# Editing a minibinder against a bacterial GNAT-family acetyltransferase

The target was a bacterial acetyltransferase of the GNAT family.

Target sequence: MIQQNENGFSYLKGADILGEITFVPLASEQQIIADHTYVSPAARGQGIAKQLLDALAAYARENQVKIVPQCSYVQSMFDRHAEKYRDVIAGN

Starting binder: MRRRRYVRIFREFFREFVRENRHLSRAELEYRRRHYLRILERLLRQLRGASPEEFLSVLEERYGDIPFFRKLYRRFRREFLRRRRQ

Predicted complex (target, then binder):
């Protein structure tokens, strides 16, 4: 279902990509910018974006980097669920 | 070949991006070039045969929240859609 690639994670169903989350490095190698989160309209409401963010958070923990939430979905989730993501939010 | 025109315009636009982001290292800029180019090329493959209007609509809908792509979208629109009058 979720597959890691060079710049993020994709949510796959068969040959279809139902969603993705991507990042780019910031000037510090200890930070990544979560610049894009997308879920296909037909697949919305199924928790796909949250699964993608959780995969990105796990990646950040494994690599000891912090996430700068540029895209609106990640911003919203970090605001609403700060306790869950505290250890990976940049500027904490 | 329409794909090659999109990629050529991307390369021209990316040079402008480099000038505006001098605080980034060479490695960070190269990562961003590959990252954004990969997105563009994947979308071009997914939308093979789409008109420029259709391609740009999907580009904006899917990737318009990324500042780089919002600006690139405007550049593509100028190159493919607004040159109609002349």
């Amino acid at each position: 279902m979720i597959q890691q690639n060079e710049n993020g994670f994709s949510y796959l169903k068969g040959a279809d990509i139902l969603g993705e989350i991507t990042f780019v490095p910031l000037a510090s190698e200890q930070q990544i910018i979560a610049d894009h989160t997308y879920v296909s309209p037909a697949a919305r409401g199924q928790g796909i974006a949250k699964q993608l963010l959780d995969a990105l958070a796990a990646y950040a923990r494994e690599n000891q980097v912090k996430i700068v939430p540029q895209c609106s979905y990640v911003q919203s989730m970090f605001d609403r669920h700060a306790e869950k993501y505290r250890d990976v939010i940049a500027g904490n | 070949m329409r794909r090659r025109r999109y990629v050529r315009i991307f390369r021209e636009f990316f040079r402008e991006f480099v000038r505006e982001n001098r605080h980034l290292s060479r490695a960070e800029l190269e990562y961003r070039r590959r990252h954004y180019l990969r997105i563009l090329e994947r979308l071009l493959r997914q939308l093979r045969g789409a008109s420029p209007e259709e391609f740009l609509s999907v580009l904006e809908e899917r990737y318009g929240d990324i500042p780089f792509f919002r600006k690139l979208y405007r550049r593509f629109r100028r190159e493919f859609l607004r040159r109609r009058r002349q």

All structures and binding outcomes were computed, and none was measured experimentally.

## Trial 1: R32Y

Our calculations indicated that R32Y disfavored complex formation relative to the template (the best design so far, initially the starting binder). In binder helix 2, R32 had rested against target V24. The variant could not be placed reliably, leaving the cause unclear.

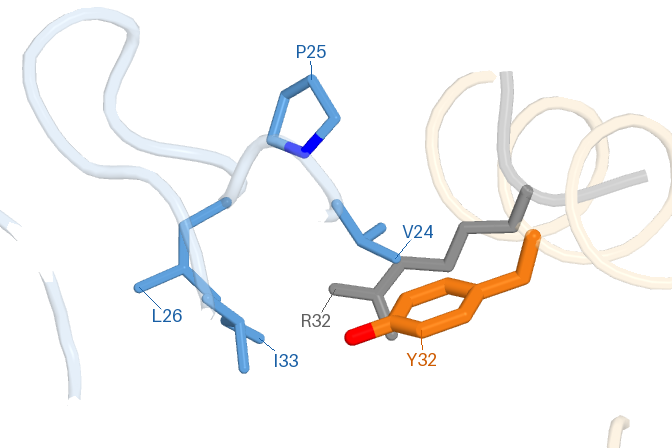
R32Y near target V24, P25, L26 and I33, with the old side chain gray, the new one orange and target residues blue. Throughout, dashed lines are the polar contacts of just the one model drawn; the text goes by what most predictions agree on, which may be fewer bonds.

## Trial 2: Y36L, R62G, Y63I, D65K

Together, Y36L, R62G, Y63I and D65K reduced predicted binding. Binder Y63 and D65 had hydrogen-bonded to target E20 and H36, respectively, while R62 lay against target Y38. No dependable pose emerged, perhaps because isoleucine lacks tyrosine's hydroxyl and glycine offers no side chain for packing.

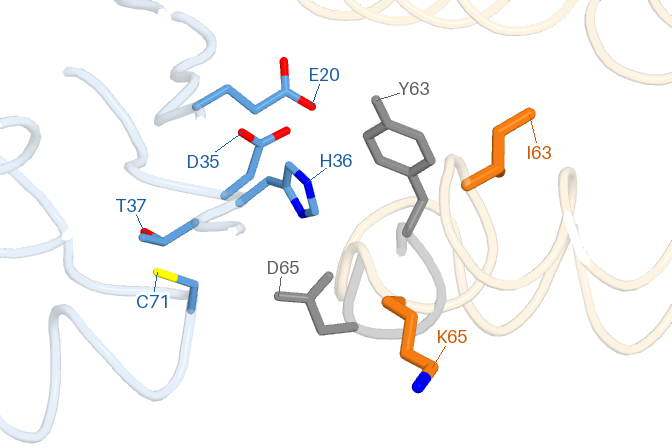
D65K and Y63I, overlaid on the template's pose, near target E20, D35 and H36.

## Trial 3: A27E, Y31A, R38S, I66L

In this model, A27E, Y31A, R38S and I66L appeared to leave the binder far better at binding, and the variant became the template. In helix 2, Y31 had hydrogen-bonded to target N7 and the target F23 backbone, whereas A31 only grazed target V24 and P25. Binder E27 and S38 made marginal contacts, and L66 preserved the loop's packing against target H36.

The pose shifted. Binder E28 lost its contacts with target A27, while binder H35 gained a hydrogen bond to the target F23 backbone and packing against target F23 and D35. Removing the bulky tyrosine may have let H35 settle against this strand, although no edit was tested alone.

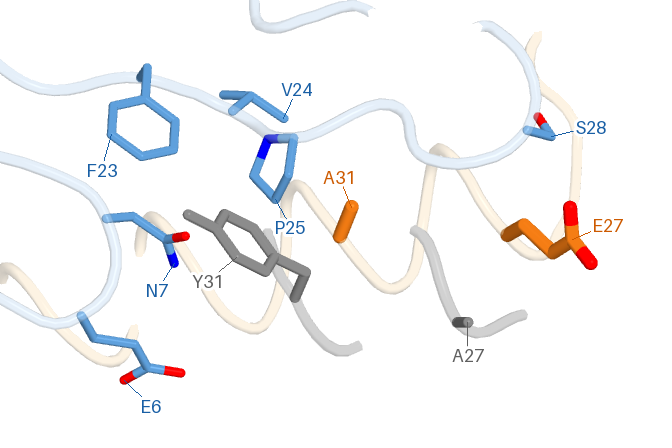
Y31A and A27E near target N7, F23, V24, P25 and S28.

## Trial 4: E27V, E28L, R42L, L66N

Relative to the template, E27V, E28L, R42L and L66N greatly weakened the predicted association. The pose became uncertain. Leucine could not reproduce the salt bridge from binder R42 to target E20, and polar N66 may have suited target H36 less well than leucine had.

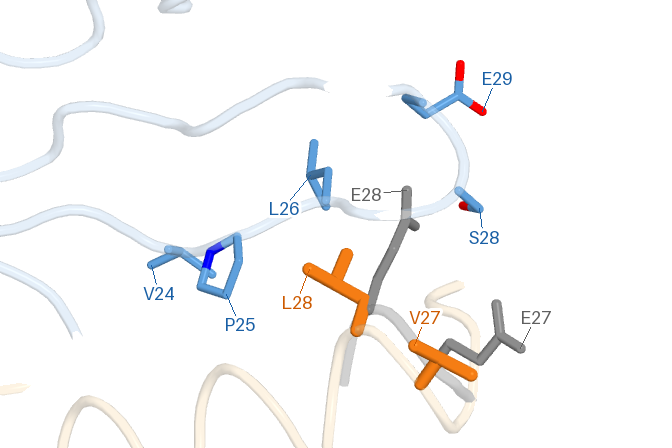
E28L and E27V near target L26, S28 and E29.

## Trial 5: E28N, I39L, E61M, R62L

Placed in the template, E28N, I39L, E61M and R62L seemed highly unfavorable to modelled binding. Binder E28 had packed against target L26, I39 against target T22, and both E61 and R62 against target Y38. Reshaping these contacts together may have spoiled the fit, but no trustworthy pose was available to check.

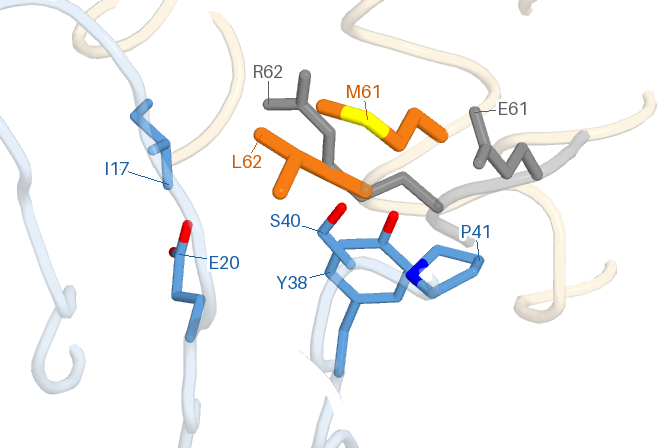
R62L and E61M near target I17, Y38 and P41.

## Trial 6: Y36H

Applied to this binder, Y36H was predicted to be strongly detrimental to binding, with no well-defined pose. Binder Y36 had only brushed target D35, so contacts explained little. The smaller, more polar ring may have disturbed the binder's own packing around helix 2.

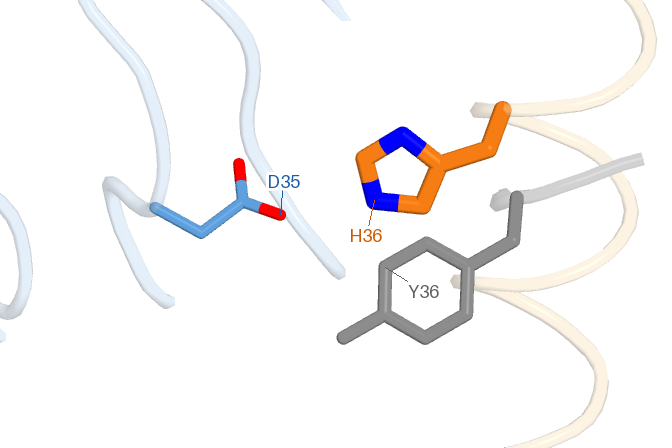
Y36H beside target D35.

## Trial 7: S38N

Our calculations indicated that S38N strongly disfavored complex formation. Binder S38, in helix 2, had made only glancing contact with target E6. Asparagine is larger than serine, but without a reliable pose the result remained unexplained.

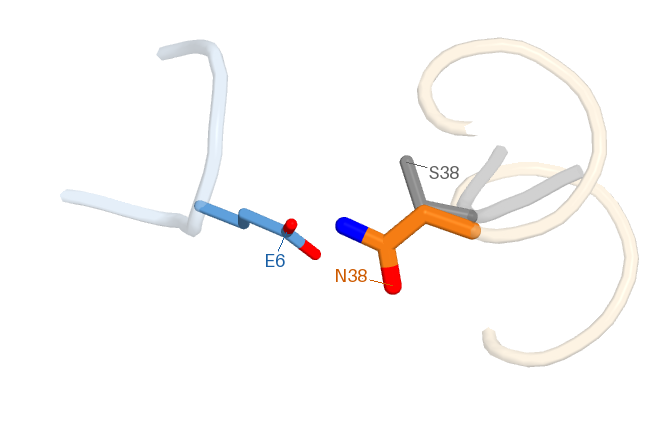
S38N, overlaid on the template's pose, beside target E6.

## Trial 8: S38D, R42G, Q46L, Y63I

The combined effect of S38D, R42G, Q46L and Y63I was to reduce predicted binding sharply. The edits removed both binder partners of target E20, R42 and Y63, and introduced a negative charge near target E6. Either change, or helix destabilization by glycine, could have caused the variant's uncertain placement.

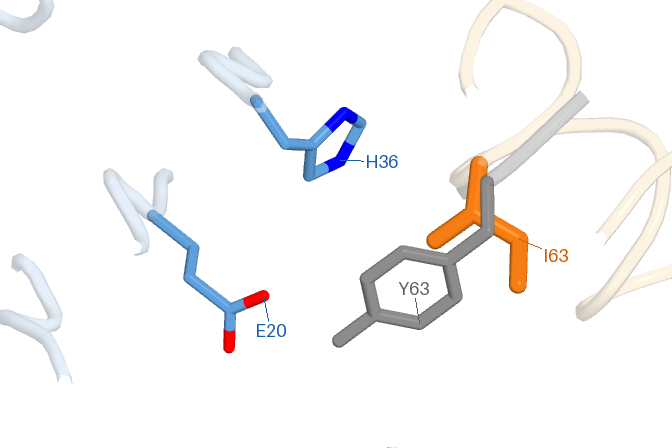
Y63I, overlaid on the template's pose, near target E20 and H36.

## Trial 9: E27Y, H35V, I39L, Q46Y

In this model, E27Y, H35V, I39L and Q46Y appeared to leave the binder much worse at binding, with no credible pose. Binder H35 had lain across target T22, F23 and V24, hydrogen-bonding to the F23 backbone and target D35. Valine's side chain can form neither bond, which plausibly contributed.

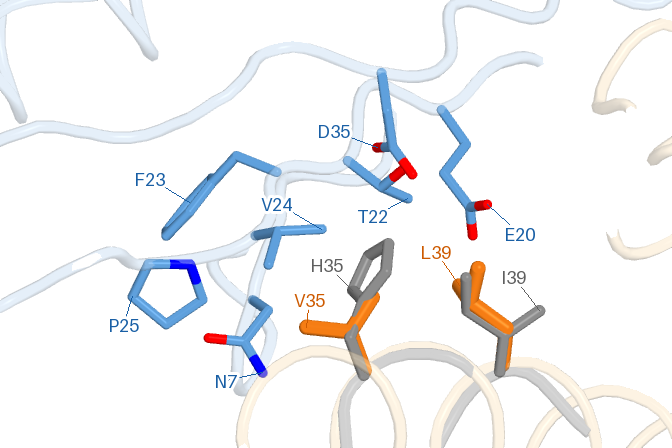
H35V and I39L, overlaid on the template's pose, near target T22, F23, V24 and D35.

## Trial 10: Y36F

Relative to the template, Y36F strengthened the predicted association and was carried forward. Like tyrosine, binder F36 scarcely reached target D35, so its contacts did not explain the gain. Taken with Y36H, the result suggested a preference for a nonpolar ring here.

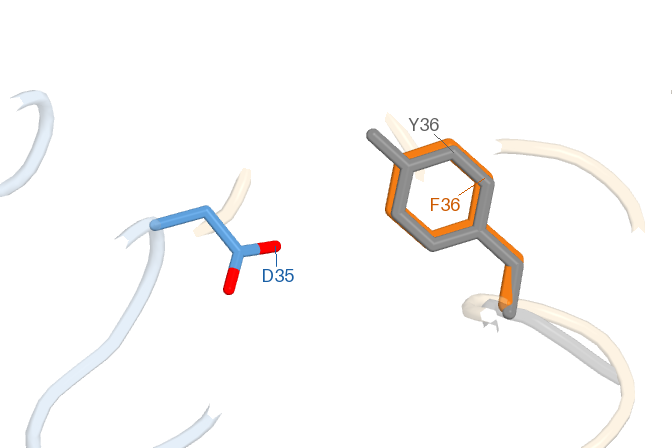
Y36F beside target D35.

## Trial 11: H35I, S38Y, E61V, Y63Q

Introduced into the new template, H35I, S38Y, E61V and Y63Q seemed very unfavorable to computed binding. Three hydrogen-bonding side chains were replaced: H35 (to target F23 and D35), E61 (to target Y38) and Y63 (to target E20). Their loss may explain why no convincing complex emerged.

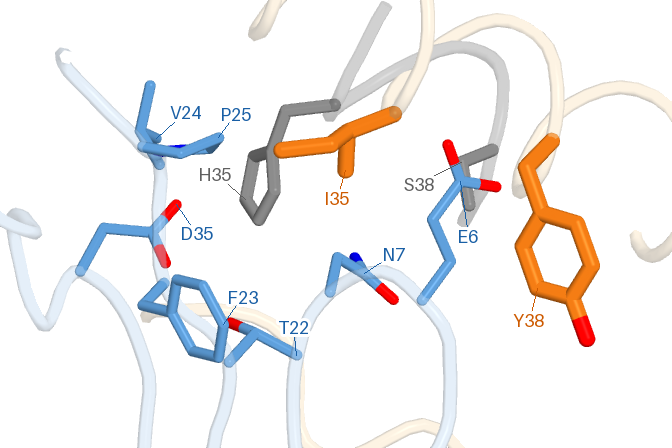
H35I and S38Y, overlaid on the template's pose, near target E6, N7, F23 and D35.

## Trial 12: R62Y

R62Y was predicted to be strongly detrimental to binding. In binder helix 3, Y62 retained arginine's packing against target I17 and Y38 and its backbone hydrogen bond to target H36, and added a hydrogen bond to the target I17 backbone. The contacts therefore did not account for the decline.

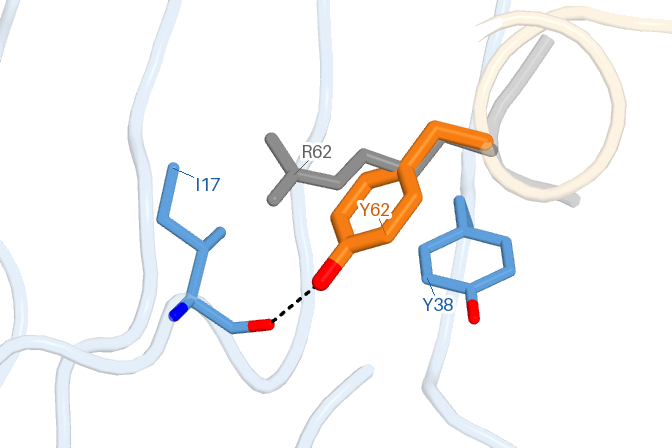
R62Y near target I17 and Y38.

## Trial 13: H35I

Our calculations indicated that H35I strongly disfavored complex formation, leaving the pose unresolved. This trial isolated binder position 35. Isoleucine supplies hydrophobic bulk but lacks histidine's flat ring and nitrogen atoms, suggesting that the ring's fit and its hydrogen bonds to target F23 and D35 mattered.

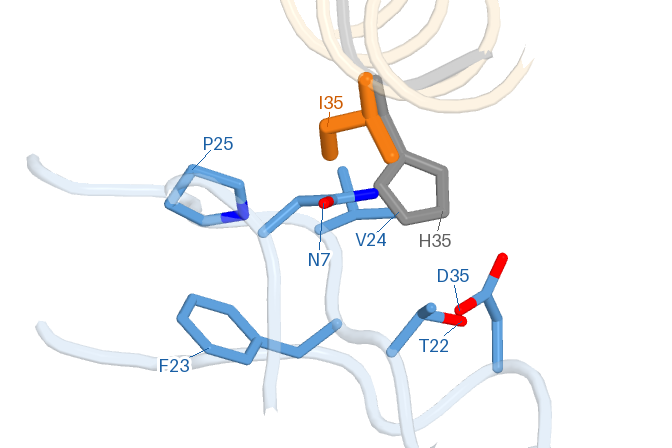
H35I, overlaid on the template's pose, near target T22, F23, V24 and D35.

## Trial 14: R32K, I39V, E61P, R62E

In combination, R32K, I39V, E61P and R62E greatly reduced predicted binding and gave no reliable pose. Proline could not replace binder E61's hydrogen bond to target Y38 and may have distorted helix 3. R62E also reversed the charge of a side chain lying against target I17 and Y38.

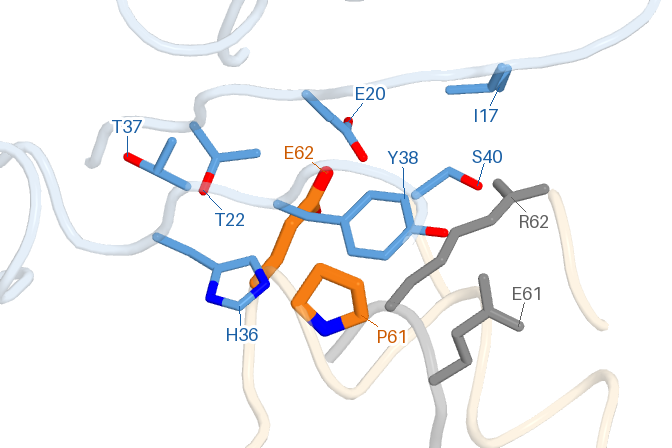
R62E and E61P, overlaid on the template's pose, near target I17, E20, H36 and Y38.

## Trial 15: A31S, I39P, R62Y, Y63H

In this model, A31S, I39P, R62Y and Y63H appeared to leave the binder far worse at binding, and its placement was uncertain. R62Y had already been unfavorable alone. In addition, proline may have kinked helix 2 near target T22, and the shorter H63 may not have reached target E20.

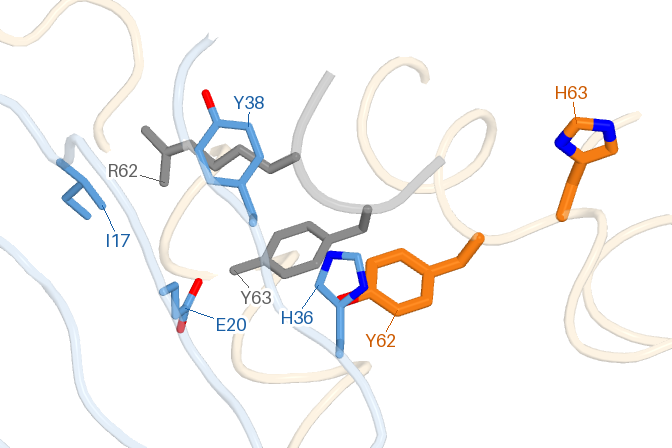
R62Y and Y63H, overlaid on the template's pose, near target I17, E20, H36 and Y38.

## Trial 16: E28V, A31L, I39T, E61Y

Relative to the template, E28V, A31L, I39T and E61Y greatly weakened the modelled association. Binder V28 lost contact with target L26, and neighboring E27 lost its hydrogen bonds to target S28. Binder Y61 packed against target Y38 and P41 but lacked glutamate's hydrogen bond. These losses may have outweighed new hydrogen bonds, including those from T39 to target N7, R42 to target N5 and D65 to target H36.

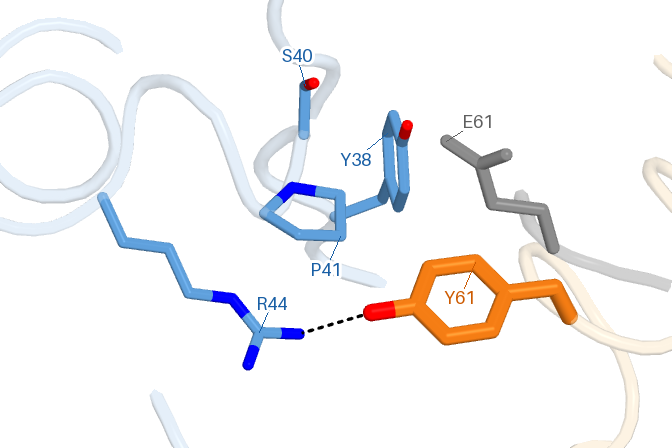
E61Y near target Y38, S40, P41 and R44.

## Trial 17: I9L, F13E, R32Y, L44I

Placed in the template, I9L, F13E, R32Y and L44I seemed largely inconsequential for predicted binding and were not retained. Binder positions 9, 13 and 44 had no persistent target contacts, and Y32 rested against target V24 as arginine had. Binder E27 lost its bond to the target S28 backbone, while binder E28 left target L26 and approached like-charged target E29. Given trial 1, the effect of R32Y apparently depended on the surrounding sequence.

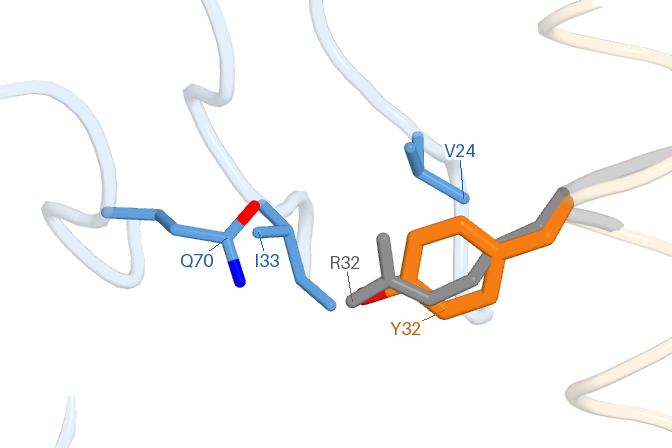
R32Y near target V24, I33 and Q70.

## Best design and interface preferences

The best design came from trial 10 and carried A27E, Y31A, Y36F, R38S and I66L. It was predicted to bind far better than the starting binder, with a confidently modelled interface.

Final sequence: MRRRRYVRIFREFFREFVRENRHLSREELEARRRHFLSILERLLRQLRGASPEEFLSVLEERYGDLPFFRKLYRRFRREFLRRRRQ

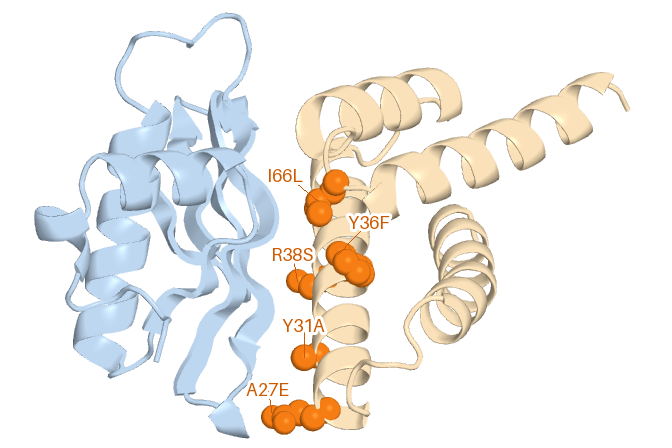
The final complex, with the target pale blue, the binder pale orange and side chains differing from the start as orange spheres.

The predictions favored histidine at binder position 35, packed across target T22 to V24 and hydrogen-bonded to target F23 and D35. Single edits also supported phenylalanine at 36, serine over asparagine at 38, and arginine over tyrosine at 62, against target I17 and Y38.

Other preferences rested on contacts or grouped edits. Basic R34 and R42 paired with target E6 and E20, respectively, and Y63 hydrogen-bonded to target E20. Glutamates at 27 and 61 hydrogen-bonded to target S28 and Y38, while E28, R32 and L66 packed against target L26, V24 and H36. A small residue at 31 accompanied the favored pose.

The predictions argued against replacing these polar anchors with aliphatic side chains, placing proline in the contacting helices, or assuming that an added hydrogen bond improves a design.